Q: The target is the molybdenum-pterin-binding protein MopA, from Pseudomonadota: MSGRRRYATFMDASNPSSSSPGAGTPRVRLQIKQGAAIGPGKAALLEALERTGSISAAGRELGMSYRRAWLLIHSVNQAYRQPLVEASKGGAGGGGAQLTPLGREVLSLYRRMERKALRAIQPEIETLQQMLHE

The starting binder is a nanobody, numbered sequentially along its chain: QVQLQESGGGVVGPGGSLRLACAFSGRTFSINDIAWFRQTPGEERDFVAAISWSGGTTSYGDFVEGRFTITRDNAKNTVNLQMNFLKPEDTADYYCAAMVLTSRRGIIEYWGQGTQVTVSS

Backbone model:
């Protein structure tokens, strides 16, 4: 269960882009606490949850397996002092889910950090791109 | 707490059909999803199908390929899995699970004891 601690890296091959070959997008993955990384996958799922109101529907929208969607929600809700996702009270018949105020805050912070990190390393990215084969 | 009991398993020939039922009781207000999984000896449980508590959202594992249908029966307080065109590779223990999104940390999974499905030649 407890994994090794990882620090933020410029290129994390553990989650390669699904885009076309040769067009990989650099990602920054920030490891804030043991077993508690938020990254592109978790952030996308939280955003999809805001659109759909359902964990399974959010996963389906992203092409994510049912089990993976629930495991990611479990992971983020274990990682923070309060849950990021809660059951929705207003859904007809029940079964809905929504972000908590903390969940919205974490998502917002992650997107801002991601943008700042990519901006800060843009000169290095451009230099490396000039070294690539065509 | 949520209690789950599967039923409807049995032996059927290839191409046959079975209908599994998952009866649930207890604190059902907290359930987000009811899901079916299957397991063969020595392997991890595979996702088969899920239905949201509201009944509006369903999901299926890739291997289902349209052969199974998950439905909710409010009158009987069950979730049913209709399995058609069964193949020998569908032979497994089938488990239902209730997925509960708690107000605390993470999710709680409630599992039934399983029901055996055997597809024999």
């Amino acid at each position: 269960m407890s994994g090794r601690r990882r620090y933020a890296t410029f290129m994390d091959a553990s989650n390669p882009s699904s885009s076309s070959p040769g067009a990989g997008t650099p990602r920054v993955r920030l490891q804030i606490k043991q077993g508690a990384a938020i990254g592109p996958g978790k952030a996308a799922l939280l955003e999809a949850l805001e659109r759909t109101g359902s964990i399974s529907a959010a996963g389906r929208e992203l092409g994510m397996s049912y089990r993976r969607a629930w495991l990611l929600i479990h992971s983020v809700n274990q990682a923070y002092r309060q849950p990021l996702v809660e059951a929705s009270k207003g859904g007809a018949g029940g079964g809905g889910a929504q972000l908590t105020p903390l969940g919205r805050e974490v998502l917002s912070l992650y997107r801002r950090m991601e943008r700042k990190a990519l901006r800060a390393i843009q000169p290095e990215i451009e230099t490396l791109q000039q070294m690539l084969h065509e | 707490q949520v209690q789950l009991q599967e039923s409807g398993g049995g032996v059927v020939g290839p191409g046959g059909s079975l209908r599994l039922a998952c009866a649930f009781s207890g604190r059902t207000f907290s359930i987000n999803d009811i899901a079916w999984f299957r397991q063969t000896p020595g392997e991890e449980r595979d996702f088969v199908a899920a239905i949201s508590w509201s009944g509006g959202t369903t999901s299926y594992g890739d291997f289902v390929e349209g052969r199974f249908t998950i439905t909710r029966d409010n009158a009987k307080n069950t979730v049913n899995l209709q399995m058609n065109f069964l193949k020998p590779e569908d032979t497994a223990d089938y488990y239902c699970a209730a997925m509960v999104l708690t107000s605390r940390r993470g999710i709680i999974e409630y599992w039934g004891q399983g029901t055996q499905v055997t597809v024999s030649s």

A: Every structure and every effect on binding here is computed, a judgment drawn from a predicted interface rather than a measurement.

Q: What happens when the binder's Arg105, in CDR3, goes to Gly?

A: The replacement is predicted to improve binding. Arginine hydrogen-bonds to the backbone of the target's Gln78, whereas glycine uses its own backbone to bond with neighboring Asn77, in a target helix. Elsewhere, the binder's Asn32 loses its hydrogen bond to the backbone of target Gly95. Glycine has no side chain and unusual backbone freedom, which may let the loop settle against the helix. This candidate becomes the parent, the design on which further replacements are made.

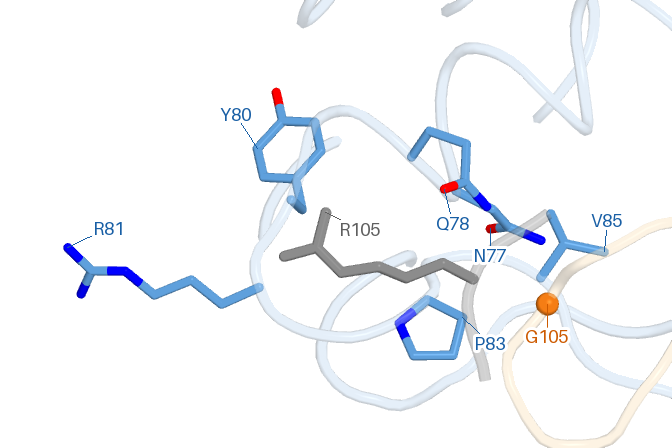
Arg105 to Gly, with the old side chain in gray, the new residue in orange and target residues, including Asn77 and Gln78, in blue. The close-ups each come from a single predicted structure, whose polar contacts are dashed; the text goes by what most predictions agree on, which may be fewer bonds.

Q: And Ile107 to Val, also in CDR3?

A: That is a predicted gain. Isoleucine rests against the target's helical Trp70 and His74. Valine keeps both contacts and adds a hydrogen bond from its backbone to His74, so the shorter hydrophobic side chain may let the main chain approach more closely. The pose also shifts: binder Asn32 recovers its bond to Gly95, framework Phe37 meets target Arg67, and binder Ser54 bonds to the backbone of target Gly93. The benefit may be spread over these changes. Val107 is carried forward.

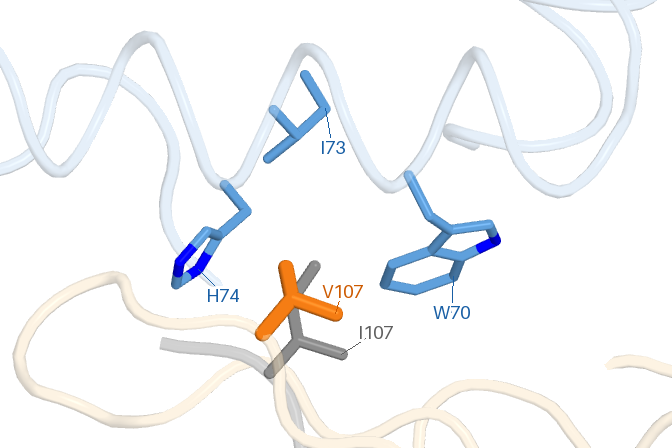
Ile107 to Val, beside the target's Trp70, Ile73 and His74.

Q: What about Asn32 to Ile in CDR1, together with Thr57 to Val in CDR2?

A: The pair is predicted to stabilize the complex. Asn32 lies against target Trp70 and Gly95 and hydrogen-bonds to the backbone of Gly95 and Gly96. Isoleucine gives up those bonds, keeps the packing and reaches Ala87 on a target strand. Thr57 has no consistent partner, while valine nestles against the target's Ser54 and Ala57. The binder's own Ser54 loses contacts with the target's glycine-rich loop, and its Met99 loses target Tyr66. Added nonpolar packing plausibly outweighs these losses, though neither replacement can be credited alone. Both enter the parent.

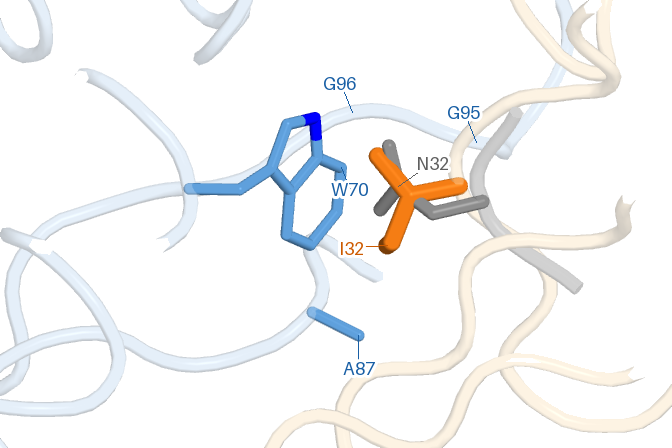
Asn32 to Ile, among the target's Trp70, Ala87, Gly95 and Gly96.

Q: How does Ser103 to Gly, in CDR3, fare?

A: Predicted binding is essentially unchanged. Serine only grazes Pro83 in a target loop, and so does glycine, which suggests the hydroxyl contributes little. The backbone hydrogen bond to target Arg60 passes from binder Thr58 to Tyr60, and binder Asp33 loses its packing against target Tyr66. The parent keeps Ser103.

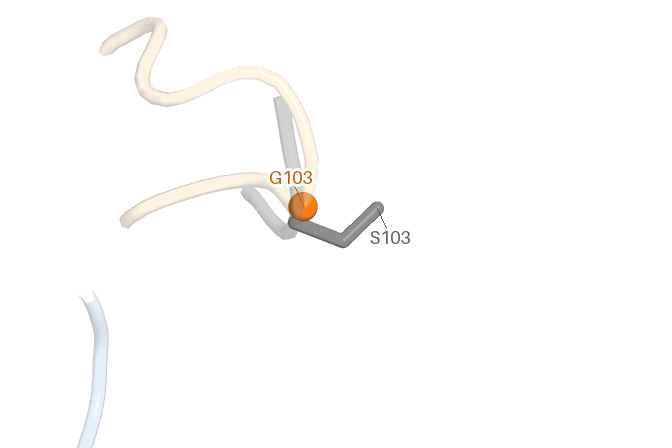
Ser103 to Gly, with no target residue close enough to be drawn.

Q: What does Ser59 to Glu do in CDR2?

A: The predicted effect is strongly negative. Serine makes only glancing contact with the target's helical Ser56, Arg60 and Tyr66. Glutamate might seem a natural partner for that arginine, but the candidate has no reliable pose, so there are no new contacts to read. Perhaps the space is too tight for a longer, charged side chain. Ser59 stays.

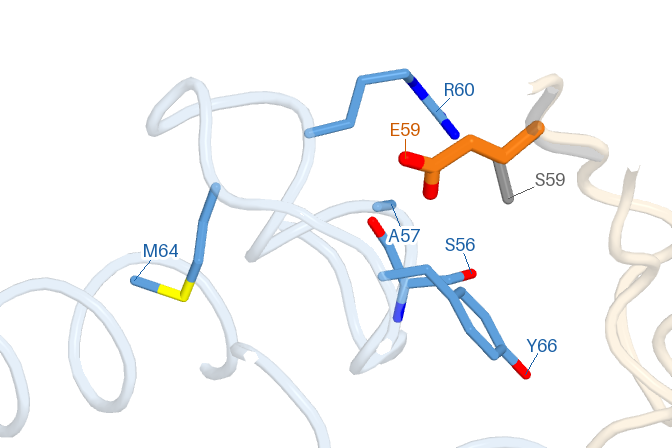
Ser59 to Glu, overlaid on the parent's pose near the target's Ser56, Arg60 and Tyr66.

Q: What comes of Val107 to Pro in CDR3?

A: There is no clear predicted gain or loss. Proline keeps the packing on target Trp70 and His74 and adds Ile73, but the backbone bond to His74 disappears, consistent with proline's lack of an amide hydrogen. Binder Gly105 also loses its bond to Asn77, while binder Ser59 bonds to target Arg60 and binder Leu101 reaches Trp70. These changes seem to cancel, and the parent retains valine.

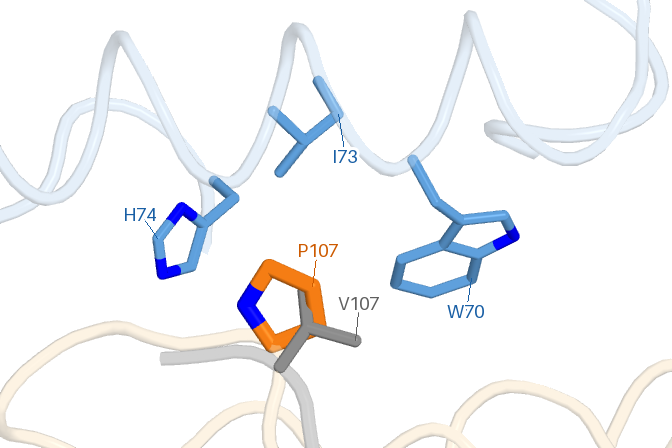
Val107 to Pro, next to the target's Trp70, Ile73 and His74.

Q: And the binder's Ser54 to Leu, in CDR2?

A: The predicted effect is about neutral. Serine brushes target Gly94, and leucine merely brushes Gly94 and Gly96, although binder Met99 regains target Tyr66. A glycine-rich loop probably offers no pocket in which to bury a leucine. The replacement is not kept.

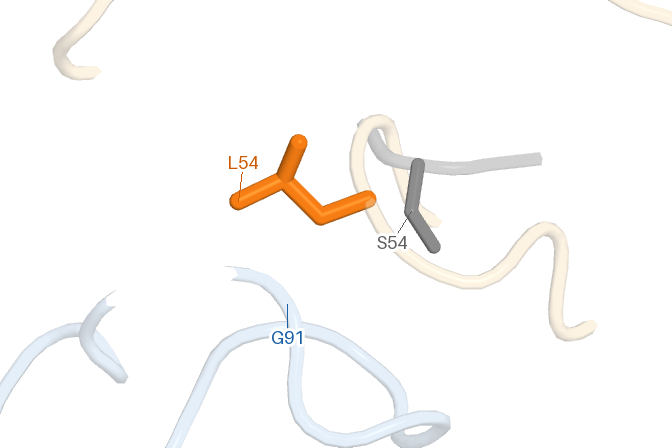
Ser54 to Leu, with the parent overlaid on the new pose, near the target's Gly91.

Q: What follows from Met99 to Phe in CDR3?

A: This one is expected to help. In the parent, methionine packs only against target Trp70, whereas phenylalanine contacts both Tyr66 and Trp70. Binder Ile32 also picks up target Gly96. The two target aromatics lie about a helical turn apart, and a broad, rigid ring may span them better than a flexible methionine does. Phe99 joins the parent.

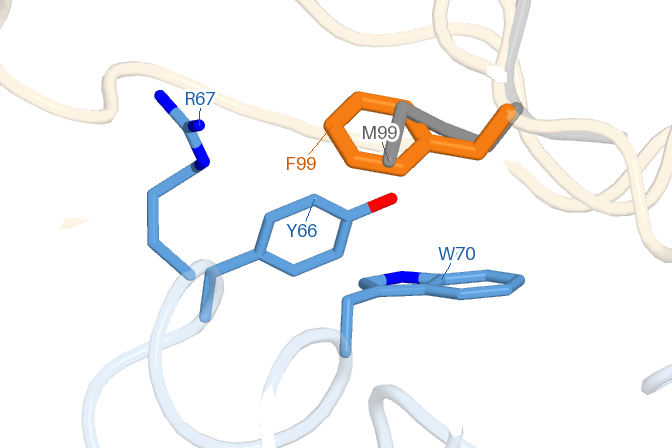
Met99 to Phe, facing the target's Tyr66, Arg67 and Trp70.

Q: In this parent, what does Gly105 to Arg do in CDR3?

A: It is predicted to impair binding. In place of glycine's backbone bond to target Asn77, arginine makes a backbone-to-backbone bond with Gln78, bonds to the backbone of Tyr80 and Arg81, and lies along Gln82 and Pro83. That looks richer locally, but binder Ile32 loses target Gly96, binder Ser52 loses its bond to target Gly94, and binder Val57 loses target Ser54. Accommodating a side chain here may disturb the fit of the other loops. Glycine is retained.

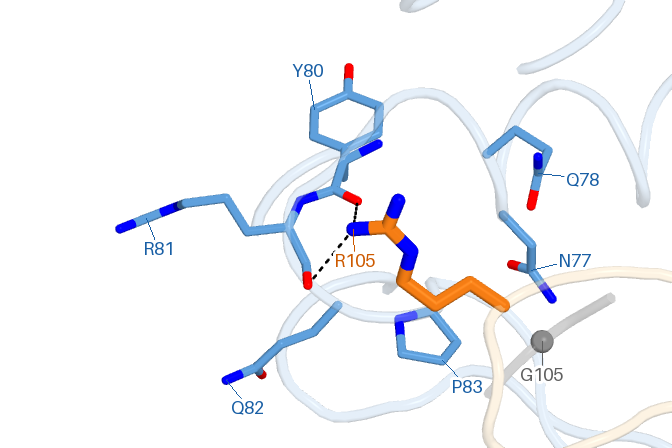
Gly105 to Arg, alongside the target's Asn77, Gln78 and Tyr80 through Pro83.

Q: How about Ser59 to Thr in CDR2, combined with Phe99 to Ala in CDR3?

A: Together they bring a large predicted loss. In the parent, Ser59 lightly touches target Ser56 and Arg60, and Phe99 covers Tyr66 and Trp70. The candidate cannot be placed with confidence. Alanine removes the ring from the aromatic patch, and threonine adds a branch where glutamate is already poorly tolerated. Either could be responsible, and neither is adopted.

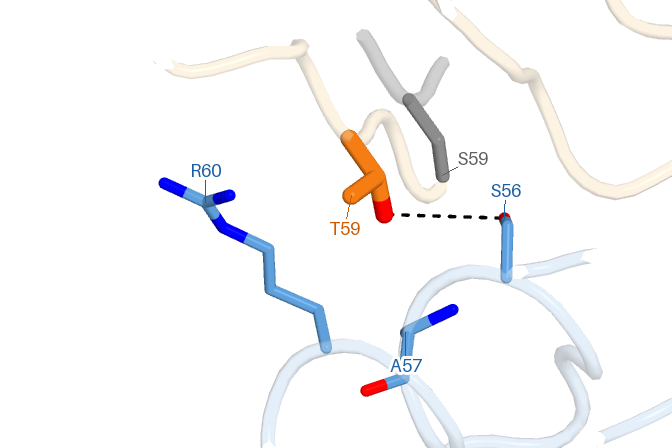
Ser59 to Thr, near the target's Ser56, Ala57 and Arg60.

Q: What is the effect of Ile32 to Phe in CDR1, with Arg104 to Thr in CDR3?

A: The combination is predicted to destabilize the complex severely. Ile32 sits among target Trp70, Ala87 and Gly96, while Arg104 only skims Pro83. No dependable pose emerges for the candidate. A phenyl ring might overfill the space that isoleucine occupies, but an effect of threonine on the shape of CDR3 cannot be excluded. The parent stands.

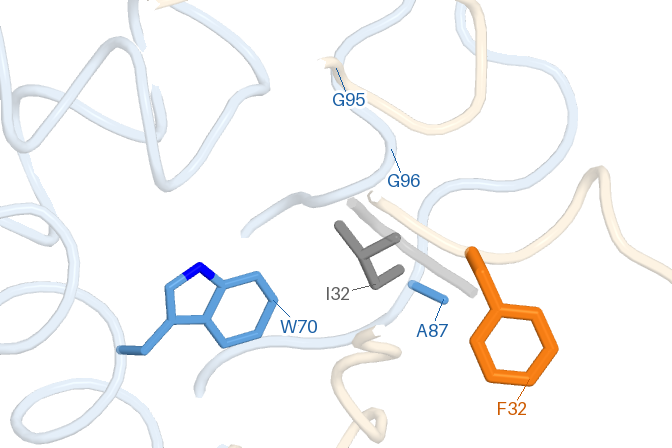
Ile32 to Phe, overlaid on the parent's pose by the target's Trp70, Ala87, Gly95 and Gly96.

Q: And Asp33 to Tyr, in CDR1?

A: That is expected to hurt badly. Aspartate hydrogen-bonds to target Tyr66 and packs against both Tyr66 and Trp70. With tyrosine, the binder's placement becomes uncertain. The likely reading is that this spot needs a short hydrogen-bond acceptor and has no room for another ring, however aromatic the surroundings. Asp33 remains.

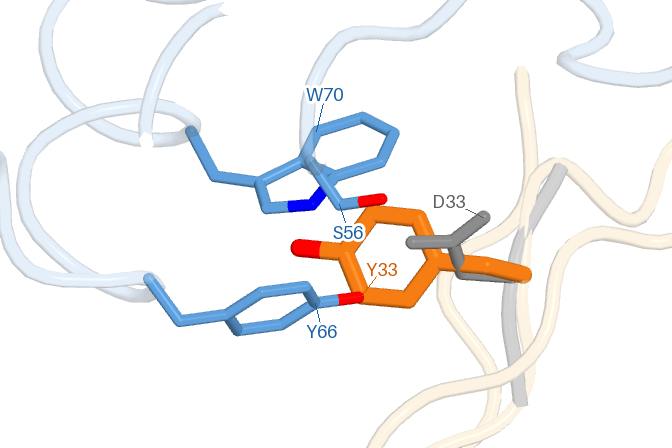
Asp33 to Tyr, overlaid on the parent's pose by the target's Ser56, Tyr66 and Trp70.

Q: What happens with Gly105 to Thr in CDR3?

A: A large loss is predicted. Glycine's backbone bonds to target Asn77, whereas the threonine candidate yields no convincing pose. Since long arginine and short, branched threonine both fare worse, the position may need glycine's backbone freedom or simply its lack of a side chain. The parent keeps Gly105.

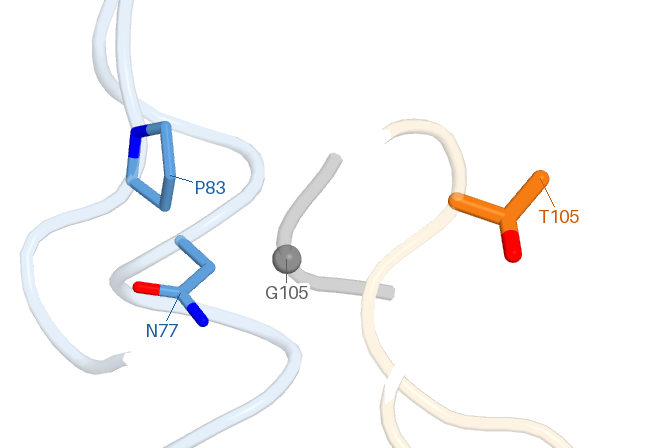
Gly105 to Thr, overlaid on the parent's pose near the target's Asn77 and Pro83.

Q: What about Ile32 to Met in CDR1, along with Gly105 to Asn in CDR3?

A: The pair is predicted to impair binding sharply. It alters both the isoleucine that packs against target Trp70, Ala87 and Gly96 and the glycine that bonds to Asn77, and the resulting pose is too uncertain to interpret. The outcome fits the preference for glycine at 105, but methionine may contribute too. Neither is carried forward.

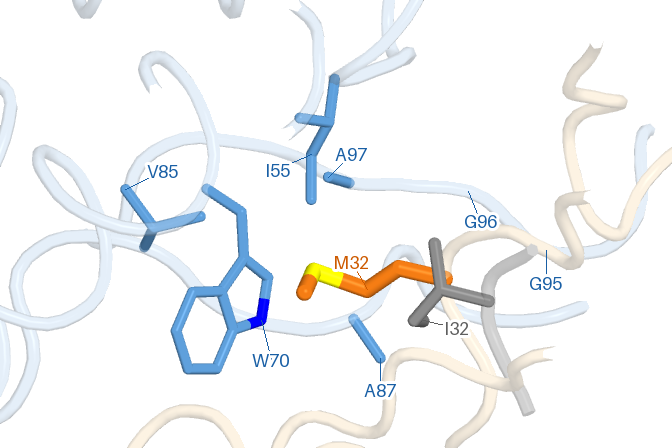
Ile32 to Met, among target residues including Trp70, Val85, Ala87 and Gly96.

Q: How does Trp53 to Leu, in CDR2, turn out?

A: It makes little difference to predicted binding. Neither side chain has a lasting contact with the target, so the large ring appears dispensable here. Neighboring binder Ser52 loses its bond to the backbone of target Gly94, without evident cost. The parent is unchanged.

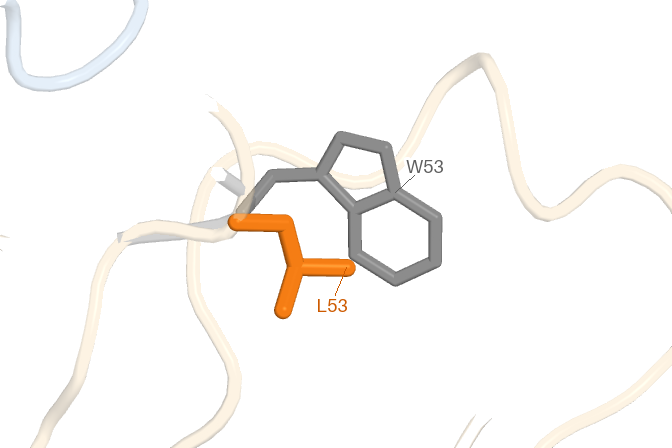
Trp53 to Leu, with the parent overlaid on the new pose and no target residue close enough to be drawn.

Q: Which design is best overall?

A: The one combining Asn32 to Ile, Thr57 to Val, Met99 to Phe, Arg105 to Gly and Ile107 to Val. It shows a large predicted gain over the start, with a confidently modelled interface.

Its sequence is: QVQLQESGGGVVGPGGSLRLACAFSGRTFSIIDIAWFRQTPGEERDFVAAISWSGGVTSYGDFVEGRFTITRDNAKNTVNLQMNFLKPEDTADYYCAAFVLTSRGGVIEYWGQGTQVTVSS

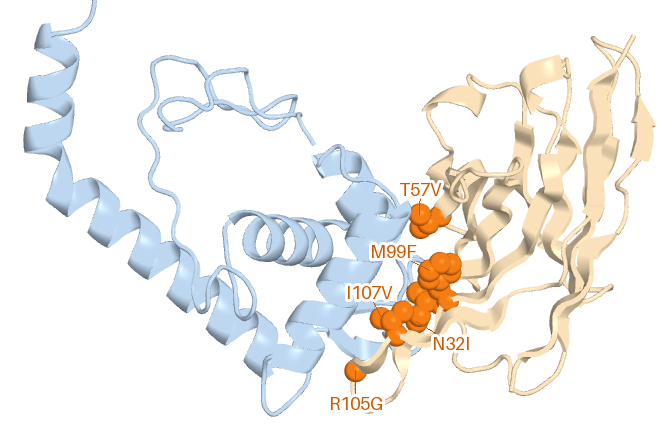
The whole final complex, with the target in pale blue, the binder in pale orange and side chains that differ from the start as orange spheres.

Q: What does this target want from a binder?

A: The predictions favor a snug, largely hydrophobic cover over the target's helical Tyr66 and Trp70. On the binder, that means an aromatic ring at 99, a short hydrogen-bonding aspartate at 33, and a compact nonpolar residue at 107, where valine also bonds through its backbone to target His74. Binder Ala35, Phe37, Phe47 and Ala50 surround Tyr66, and binder Glu109 forms a salt bridge with target Arg67.

Around this core, they favor glycine at binder position 105 against target Asn77, serine at 59, and branched aliphatic residues at 32 and 57, supported only as a pair. Binder Leu101 rests on the target strand at Val85 and Glu86, while binder Ser52 and Ser54 bond to the backbone of target Gly94. Positions 53, 54 and 103 tolerate the replacements tried without a predicted gain.

The predictions argue against a bulky ring at 33, glutamate at 59 and giving up glycine at 105, even for a side chain that makes more local contacts. Phenylalanine or methionine at 32, threonine at 59 or 104, and alanine at 99 are suspect, though each appears only alongside another replacement.